Q: The target is a thioredoxin domain-containing protein from Mycoplasmatota.

Target sequence: METIKSYEQFEKIVKKELIILIAKTRDCVVCNPLSNKLNEFMKEYKSIPHYQVYLEEIPLFQGQHLVFTVPTILVFSEGKEILRESRFIDFNKIQRLFDIYLN

Starting minibinder: SVNIDEMSKEELKEFAERMFKVMKDLKLDENDPKYQEIEELASDVMADDLSIEEMKEKAKKALKLLKQLIIEKQ

Predicted complex (target, then binder):
């Protein structure tokens, strides 16, 4: 999974039709299982880029997008956040949304 | 990209149902004129009263409107 390393990098990739990312921290124990589940899920959606961001490495991302809990999954389309899932992440919602764009 | 032109009638109806589910999942504004137009177009596709070409045209228009409405949600 590609890691976003700067807010400038994020600003370039977010303009794509559709991207998904997981916001996490290095000390988040539950973030790794979710990242693995996202990786497996994304095997069915190879045309959709997916990323991870470590919030402590990009504080501007945390402040600009108001990410107050980890892990958080965010979906963006053409620069706009269109879906946010935390805690009990419903991959069925993500799948239905992706199928609209790719089906 | 979505390939509506290659869908069967059954696939077009399933696609219209998926559009309804996405509108609910994202809690899109039911009072928005685009929301109401998408509902009408998708309902016409699901009713199966149309030729496949008419269903494809309505599904394409509904999808374009849905993507616009999704972006406006912010």
């Amino acid at each position: 999974m590609e890691t976003i390393k700067s807010y400038e990098q994020f600003e370039k990739i977010v303009k794509k039709e559709l991207i998904i990312l997981i916001a996490k921290t290095r000390d988040c124990v539950v973030c790794n299982p979710l990242s693995n589940k996202l990786n497996e899920f994304m095997k069915e959606y190879k045309s959709i880029p997916h990323y991870q961001v470590y919030l402590e490495e990009i504080p501007l991302f945390q402040g600009q997008h108001l990410v107050f809990t980890v892990p958080t999954i965010l979906v963006f389309s053409e620069g706009k956040e269109i879906l946010r899932e935390s805690r009990f992440i419903d991959f069925n919602k993500i799948q239905r949304l992706f199928d609209i764009y790719l089906n | 990209s979505v390939n509506i032109d290659e869908m069967s009638k059954e696939e077009l109806k399933e696609f219209a149902e998926r559009m309804f589910k996405v509108m609910k999942d994202l809690k899109l504004d039911e009072n928005d004129p685009k929301y109401q137009e998408i509902e009408e177009l998708a309902s016409d596709v699901m009713a199966d009263d149309l030729s496949i070409e008419e269903m494809k045209e309505k599904a394409k228009k509904a999808l374009k409107l849905l993507k616009q409405l999704i972006i406006e949600k912010q």

A: Every structure and binding verdict here comes from computation, not experiment.

Q: Could you help me understand how N3K+R18K affects the binder's recognition of the target?

A: Predicted recognition improves. In the binder's first helix, K18 keeps arginine's contacts with target D99 and I100, reaches R96 and forms a salt bridge with D99. That pairing may outweigh the backbone hydrogen bond to target N103 lost at loop position 3, though neither substitution is tested alone. This candidate becomes the reference, the design that later substitutions build on and are compared with.

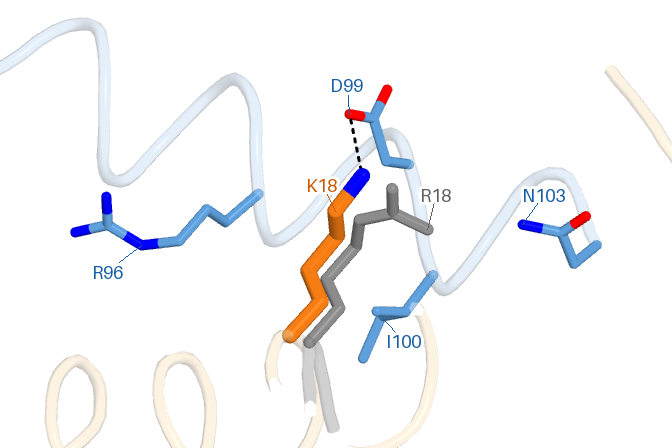
R18K beside target R96, D99 and I100, with the old side chain gray, the new one orange and target residues blue. In every panel, a dashed line is a polar contact in that particular model; the text goes by what most predictions agree on, which may be fewer bonds.

Q: What's the effect of K21E+I71L+Q74N on binding?

A: Positive, as modelled. Binder position 21 lies against target R96, so replacing lysine with glutamate turns like charges into a salt bridge. In the third helix, L71 keeps the S77 contact and backbone hydrogen bond to K80 while shifting its packing from K80 to E78. The terminal N74 only grazes K80. Credit can't be divided, and all three enter the reference.

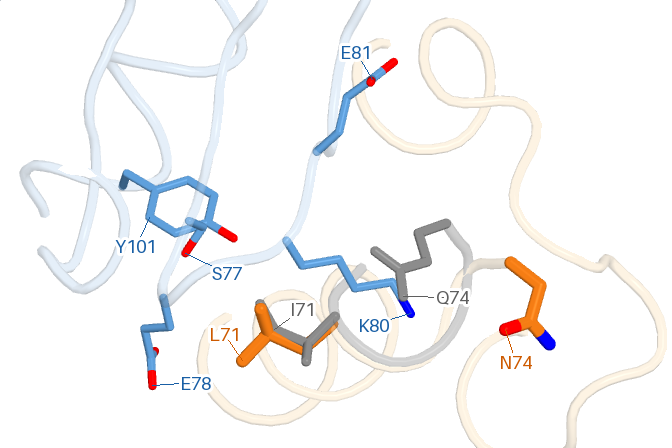
I71L+Q74N near target S77, E78 and K80.

Q: Good or bad for binding: F15R+D25P?

A: Very bad, by prediction, with no reliable bound arrangement. In the reference's first helix, F15 rests on target I100 and N103, while D25 touches K93 and pairs with R96. Arginine puts charge on a hydrophobic contact, and proline removes an acid and may disrupt the helix. Either could be responsible.

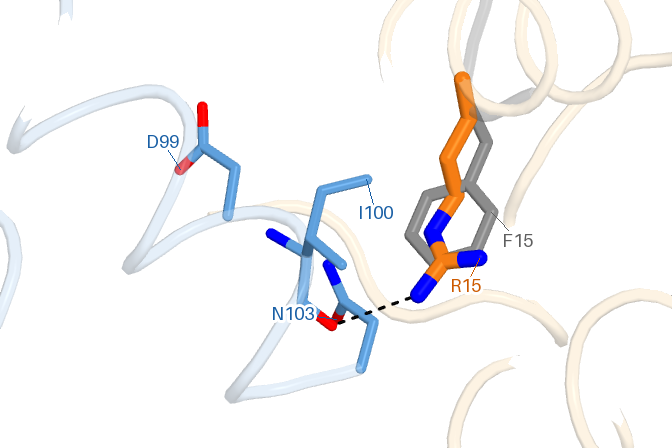
F15R near target D99, I100 and N103.

Q: What does D25L+L26M do to binding?

A: It greatly weakens predicted binding. Binder L25 touches target K93 and R96 but cannot form aspartate's salt bridge, and position 26 moves from L83 to I82. Binder K18 also loses its bridge to D99, suggesting a disturbance further along the helix.

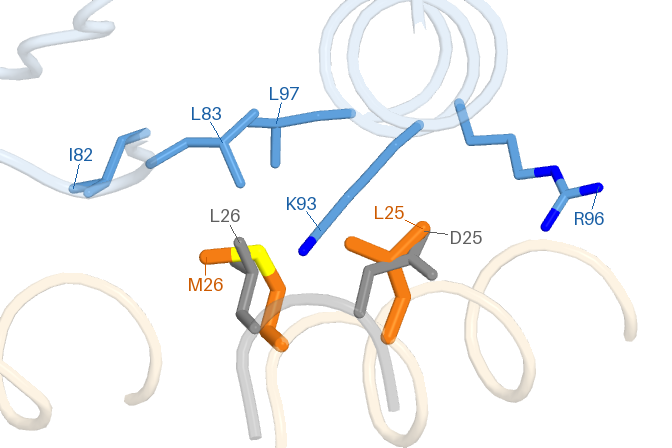
D25L+L26M among target I82, L83, K93 and R96.

Q: Would L63Y+L66Y+K67I strengthen the binder's grip?

A: No, the modelled grip is far weaker, and no dependable pose emerges. In the third helix, L63 contacts target I100 and N103, and L66 skims I100, so tyrosines may crowd that patch. Isoleucine also cannot reproduce K67's salt bridge to target E17 or its hydrogen bond to the Y101 backbone.

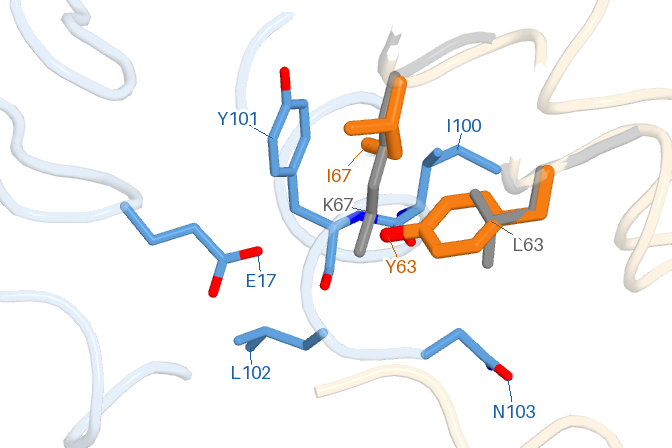
L63Y+K67I overlaid on the reference pose, near target E17, I100 and Y101.

Q: What's your best estimate: does E21M+K73S strengthen, weaken or preserve binding?

A: Preserves it, by this prediction. Binder M21 still lies against target R96 without the salt bridge, and S73, in the terminal loop, gives up a backbone hydrogen bond to K80. Neither bond appears essential. The reference stays unchanged.

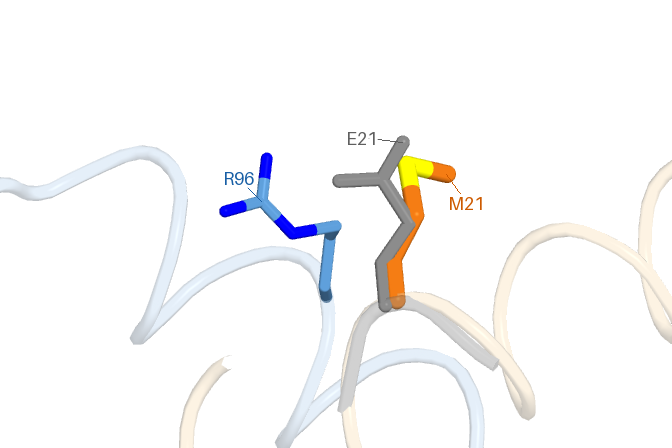
E21M beside target R96.

Q: How does K18A+K73R affect recognition of the target?

A: Predicted recognition suffers. Alanine is too short to keep binder K18's packing and its bridge to target D99, and only brushes I100. Binder R73 keeps the K80 hydrogen bond and adds one to the I82 backbone, so the loss at position 18 is the likelier cause.

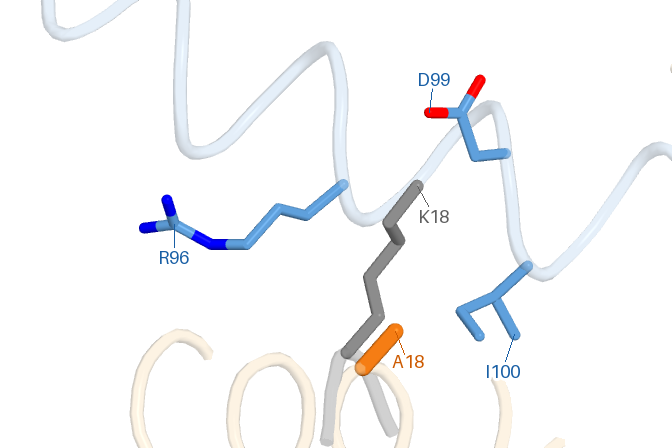
K18A facing target R96, D99 and I100.

Q: And the effect of K18R+L26I+K67E, briefly?

A: Strongly negative in the prediction, with no trustworthy placement of the binder. Arginine at 18 was tolerated in the starting design. Isoleucine changes the shape meeting target L83, while glutamate at 67 replaces attraction to target E17 with likely repulsion. That reversal is the leading suspect, though it isn't isolated.

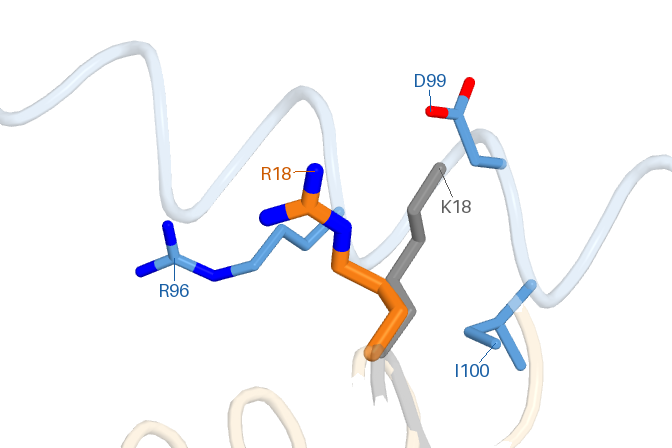
K18R overlaid on the reference pose, with target R96, D99 and I100.

Q: Is S1W+F15L+N74Y good or bad for binding?

A: Predicted to be very bad. Both ends of the binder gain contacts: W1 with target L102 and N103, and Y74 with K80, E81 and I82. But L15 hardly reaches I100 and N103, which phenylalanine covered. Contacts from flexible ends may be poor compensation for lost packing within the helix.

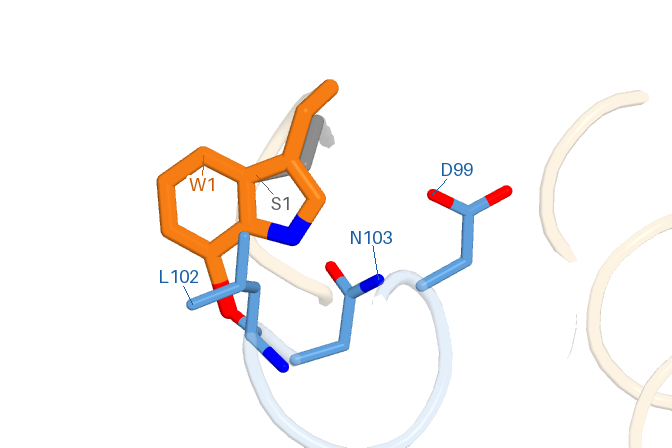
S1W near target L102 and N103.

Q: What happens to binding with V2E+D25W?

A: It is expected to weaken sharply. Binder W25 lies against target L83 and K93 but loses the R96 salt bridge, and K18 loses its packing on R96, D99 and I100. The bulky ring may displace the helix. Loop position 2, previously just brushing N103, has no lasting contact.

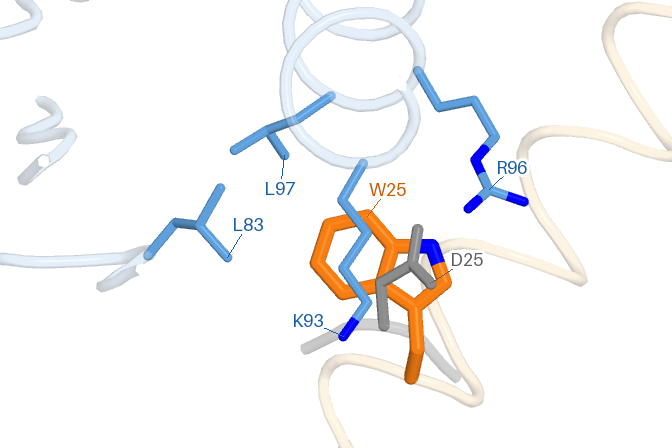
D25W among target L83, K93 and R96.

Q: Would D25S+K67Y tighten the grip?

A: No, the predicted grip is much weaker, and the bound position is uncertain. These substitutions remove the binder charges that pair with target R96 and E17. Both new side chains can hydrogen-bond, but that apparently doesn't replace the salt bridges.

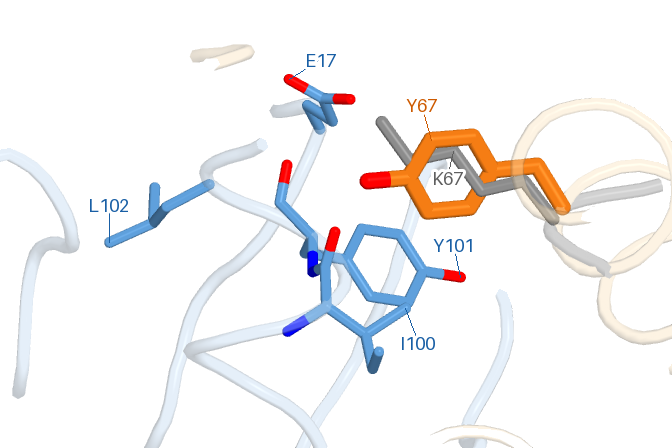
K67Y overlaid on the reference pose, near target E17 and Y101.

Q: Would you estimate that S1F+K3Q strengthens, weakens or preserves binding?

A: Weakens it greatly, by this computed estimate. In the binder's opening loop, F1 settles against target L102, which serine only grazed, and Q3 brushes L102 and N103 as lysine did. These contacts don't explain the drop.

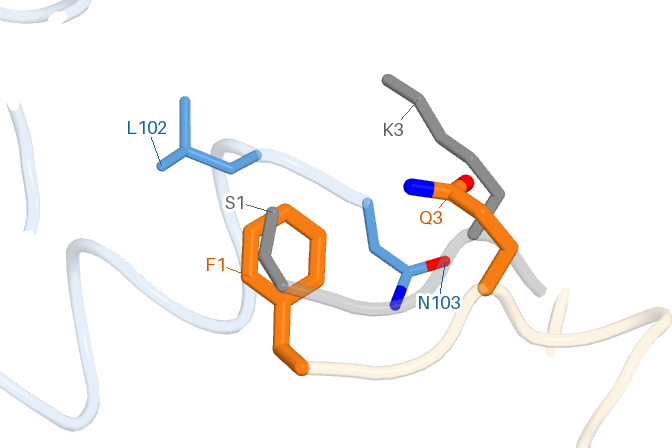
S1F+K3Q beside target L102 and N103.

Q: Can you explain what I4A+F15K+V22T does to recognition?

A: Modelled recognition suffers badly. Binder K15 hydrogen-bonds to the target's D99 backbone but leaves I100. Threonine, though valine's size, is more polar and makes only faint contact where V22 nestled against R96 and L97. A4 loses a marginal N103 contact, and binder K67 loses its hydrogen bond to Y101. Poorer hydrophobic packing plausibly contributes.

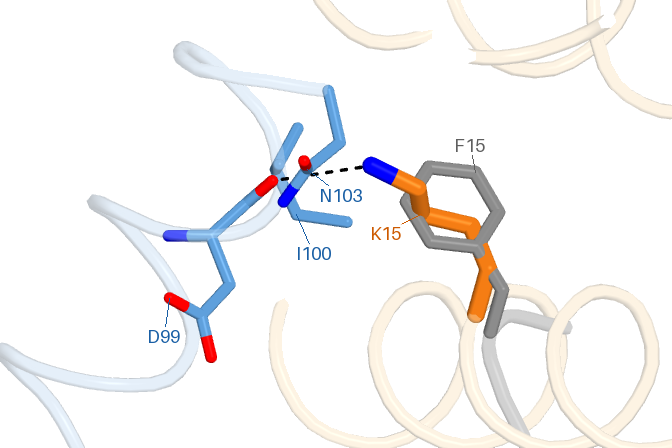
F15K near target D99, I100 and N103.

Q: In a word or two, what's the effect of V22P+L63E?

A: Strongly negative, as computed. Binder P22 touches target I100 instead of R96 and L97, and may distort the first helix, where K18 loses its D99 bridge. E63 brings charge to a hydrophobic spot and scarcely reaches I100 or N103.

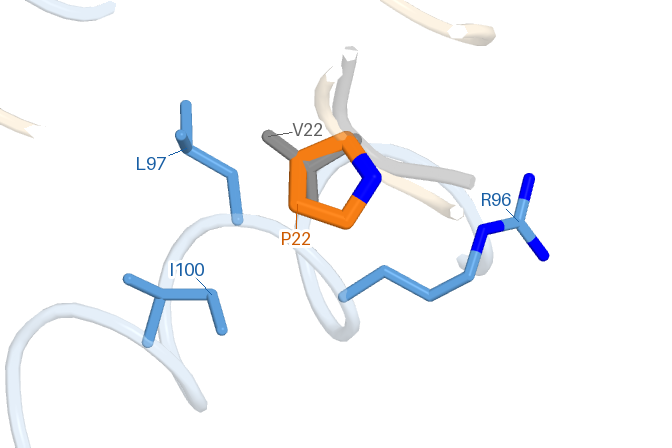
V22P with target R96, L97 and I100.

Q: Good or bad for binding: S51P+K73S?

A: Neither, in the prediction, so the reference stands. Binder loop position 51 has no lasting target contact with either residue. S73 again drops the hydrogen bond to target K80, supporting the idea that it is dispensable.

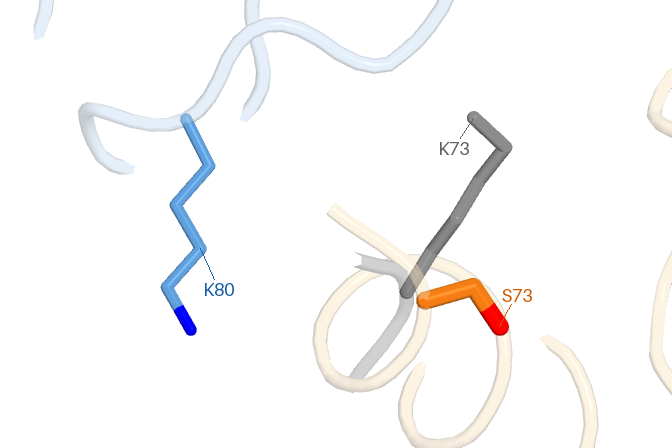
K73S beside target K80.

Q: What does M7K+A42L do to binding?

A: It strengthens predicted binding, and both substitutions are kept. In the opening loop, K7 rests against N103, the target's last residue, which methionine only skimmed. L42, in the second helix, makes no steady target contact, so any contribution is probably indirect. Binder L66 gains packing on target I100, but also does so in candidates that fare worse.

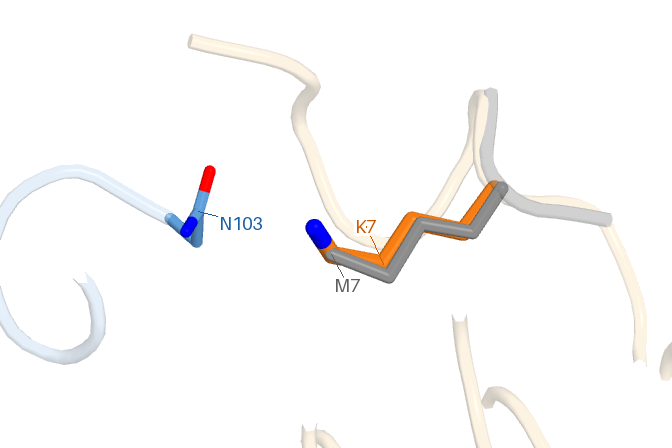
M7K beside target N103.

Q: Which design is best overall?

A: That last candidate, combining N3K+M7K+R18K+K21E+A42L+I71L+Q74N. Its interface is modelled with confidence, and its predicted binding is far better than the start's.

Final sequence: SVKIDEKSKEELKEFAEKMFEVMKDLKLDENDPKYQEIEELLSDVMADDLSIEEMKEKAKKALKLLKQLILEKN

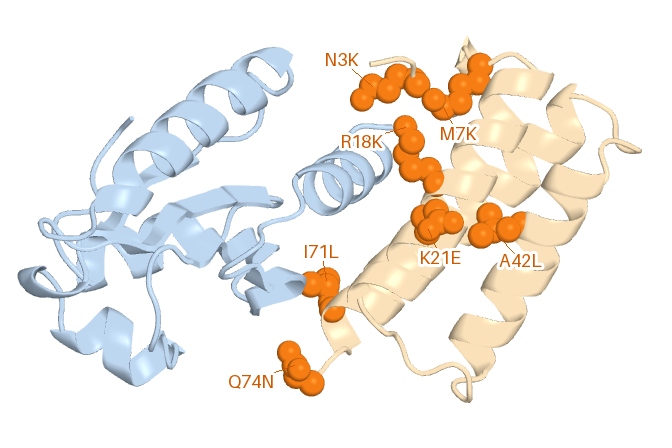
The final complex, with the target pale blue, the binder pale orange and side chains that differ from the start as orange spheres.

Q: What does this target want from a binder?

A: The predictions favor hydrophobic cover for its C-terminal helix. Binder F15, M19, V22, L63 and L66 gather around target I100, with V22 also reaching L97. Binder L26 and I70 extend the cover to target L83 and I82.

Around that patch, they favor matched charges: binder K18 for target D99, D25 for R96, and K67 for E17, with K67 also bonding to the Y101 backbone. The binder's opening loop, including K3 and K7, meets target L102 and N103. Positions 21, 51 and 73 look more forgiving.

They disfavor replacing F15, D25 or K67, trimming K18 to alanine, putting proline in the first helix, making hydrophobic contacts polar, and adding aromatic bulk at the N-terminus. Since every candidate combines substitutions, these preferences for individual positions remain inferences.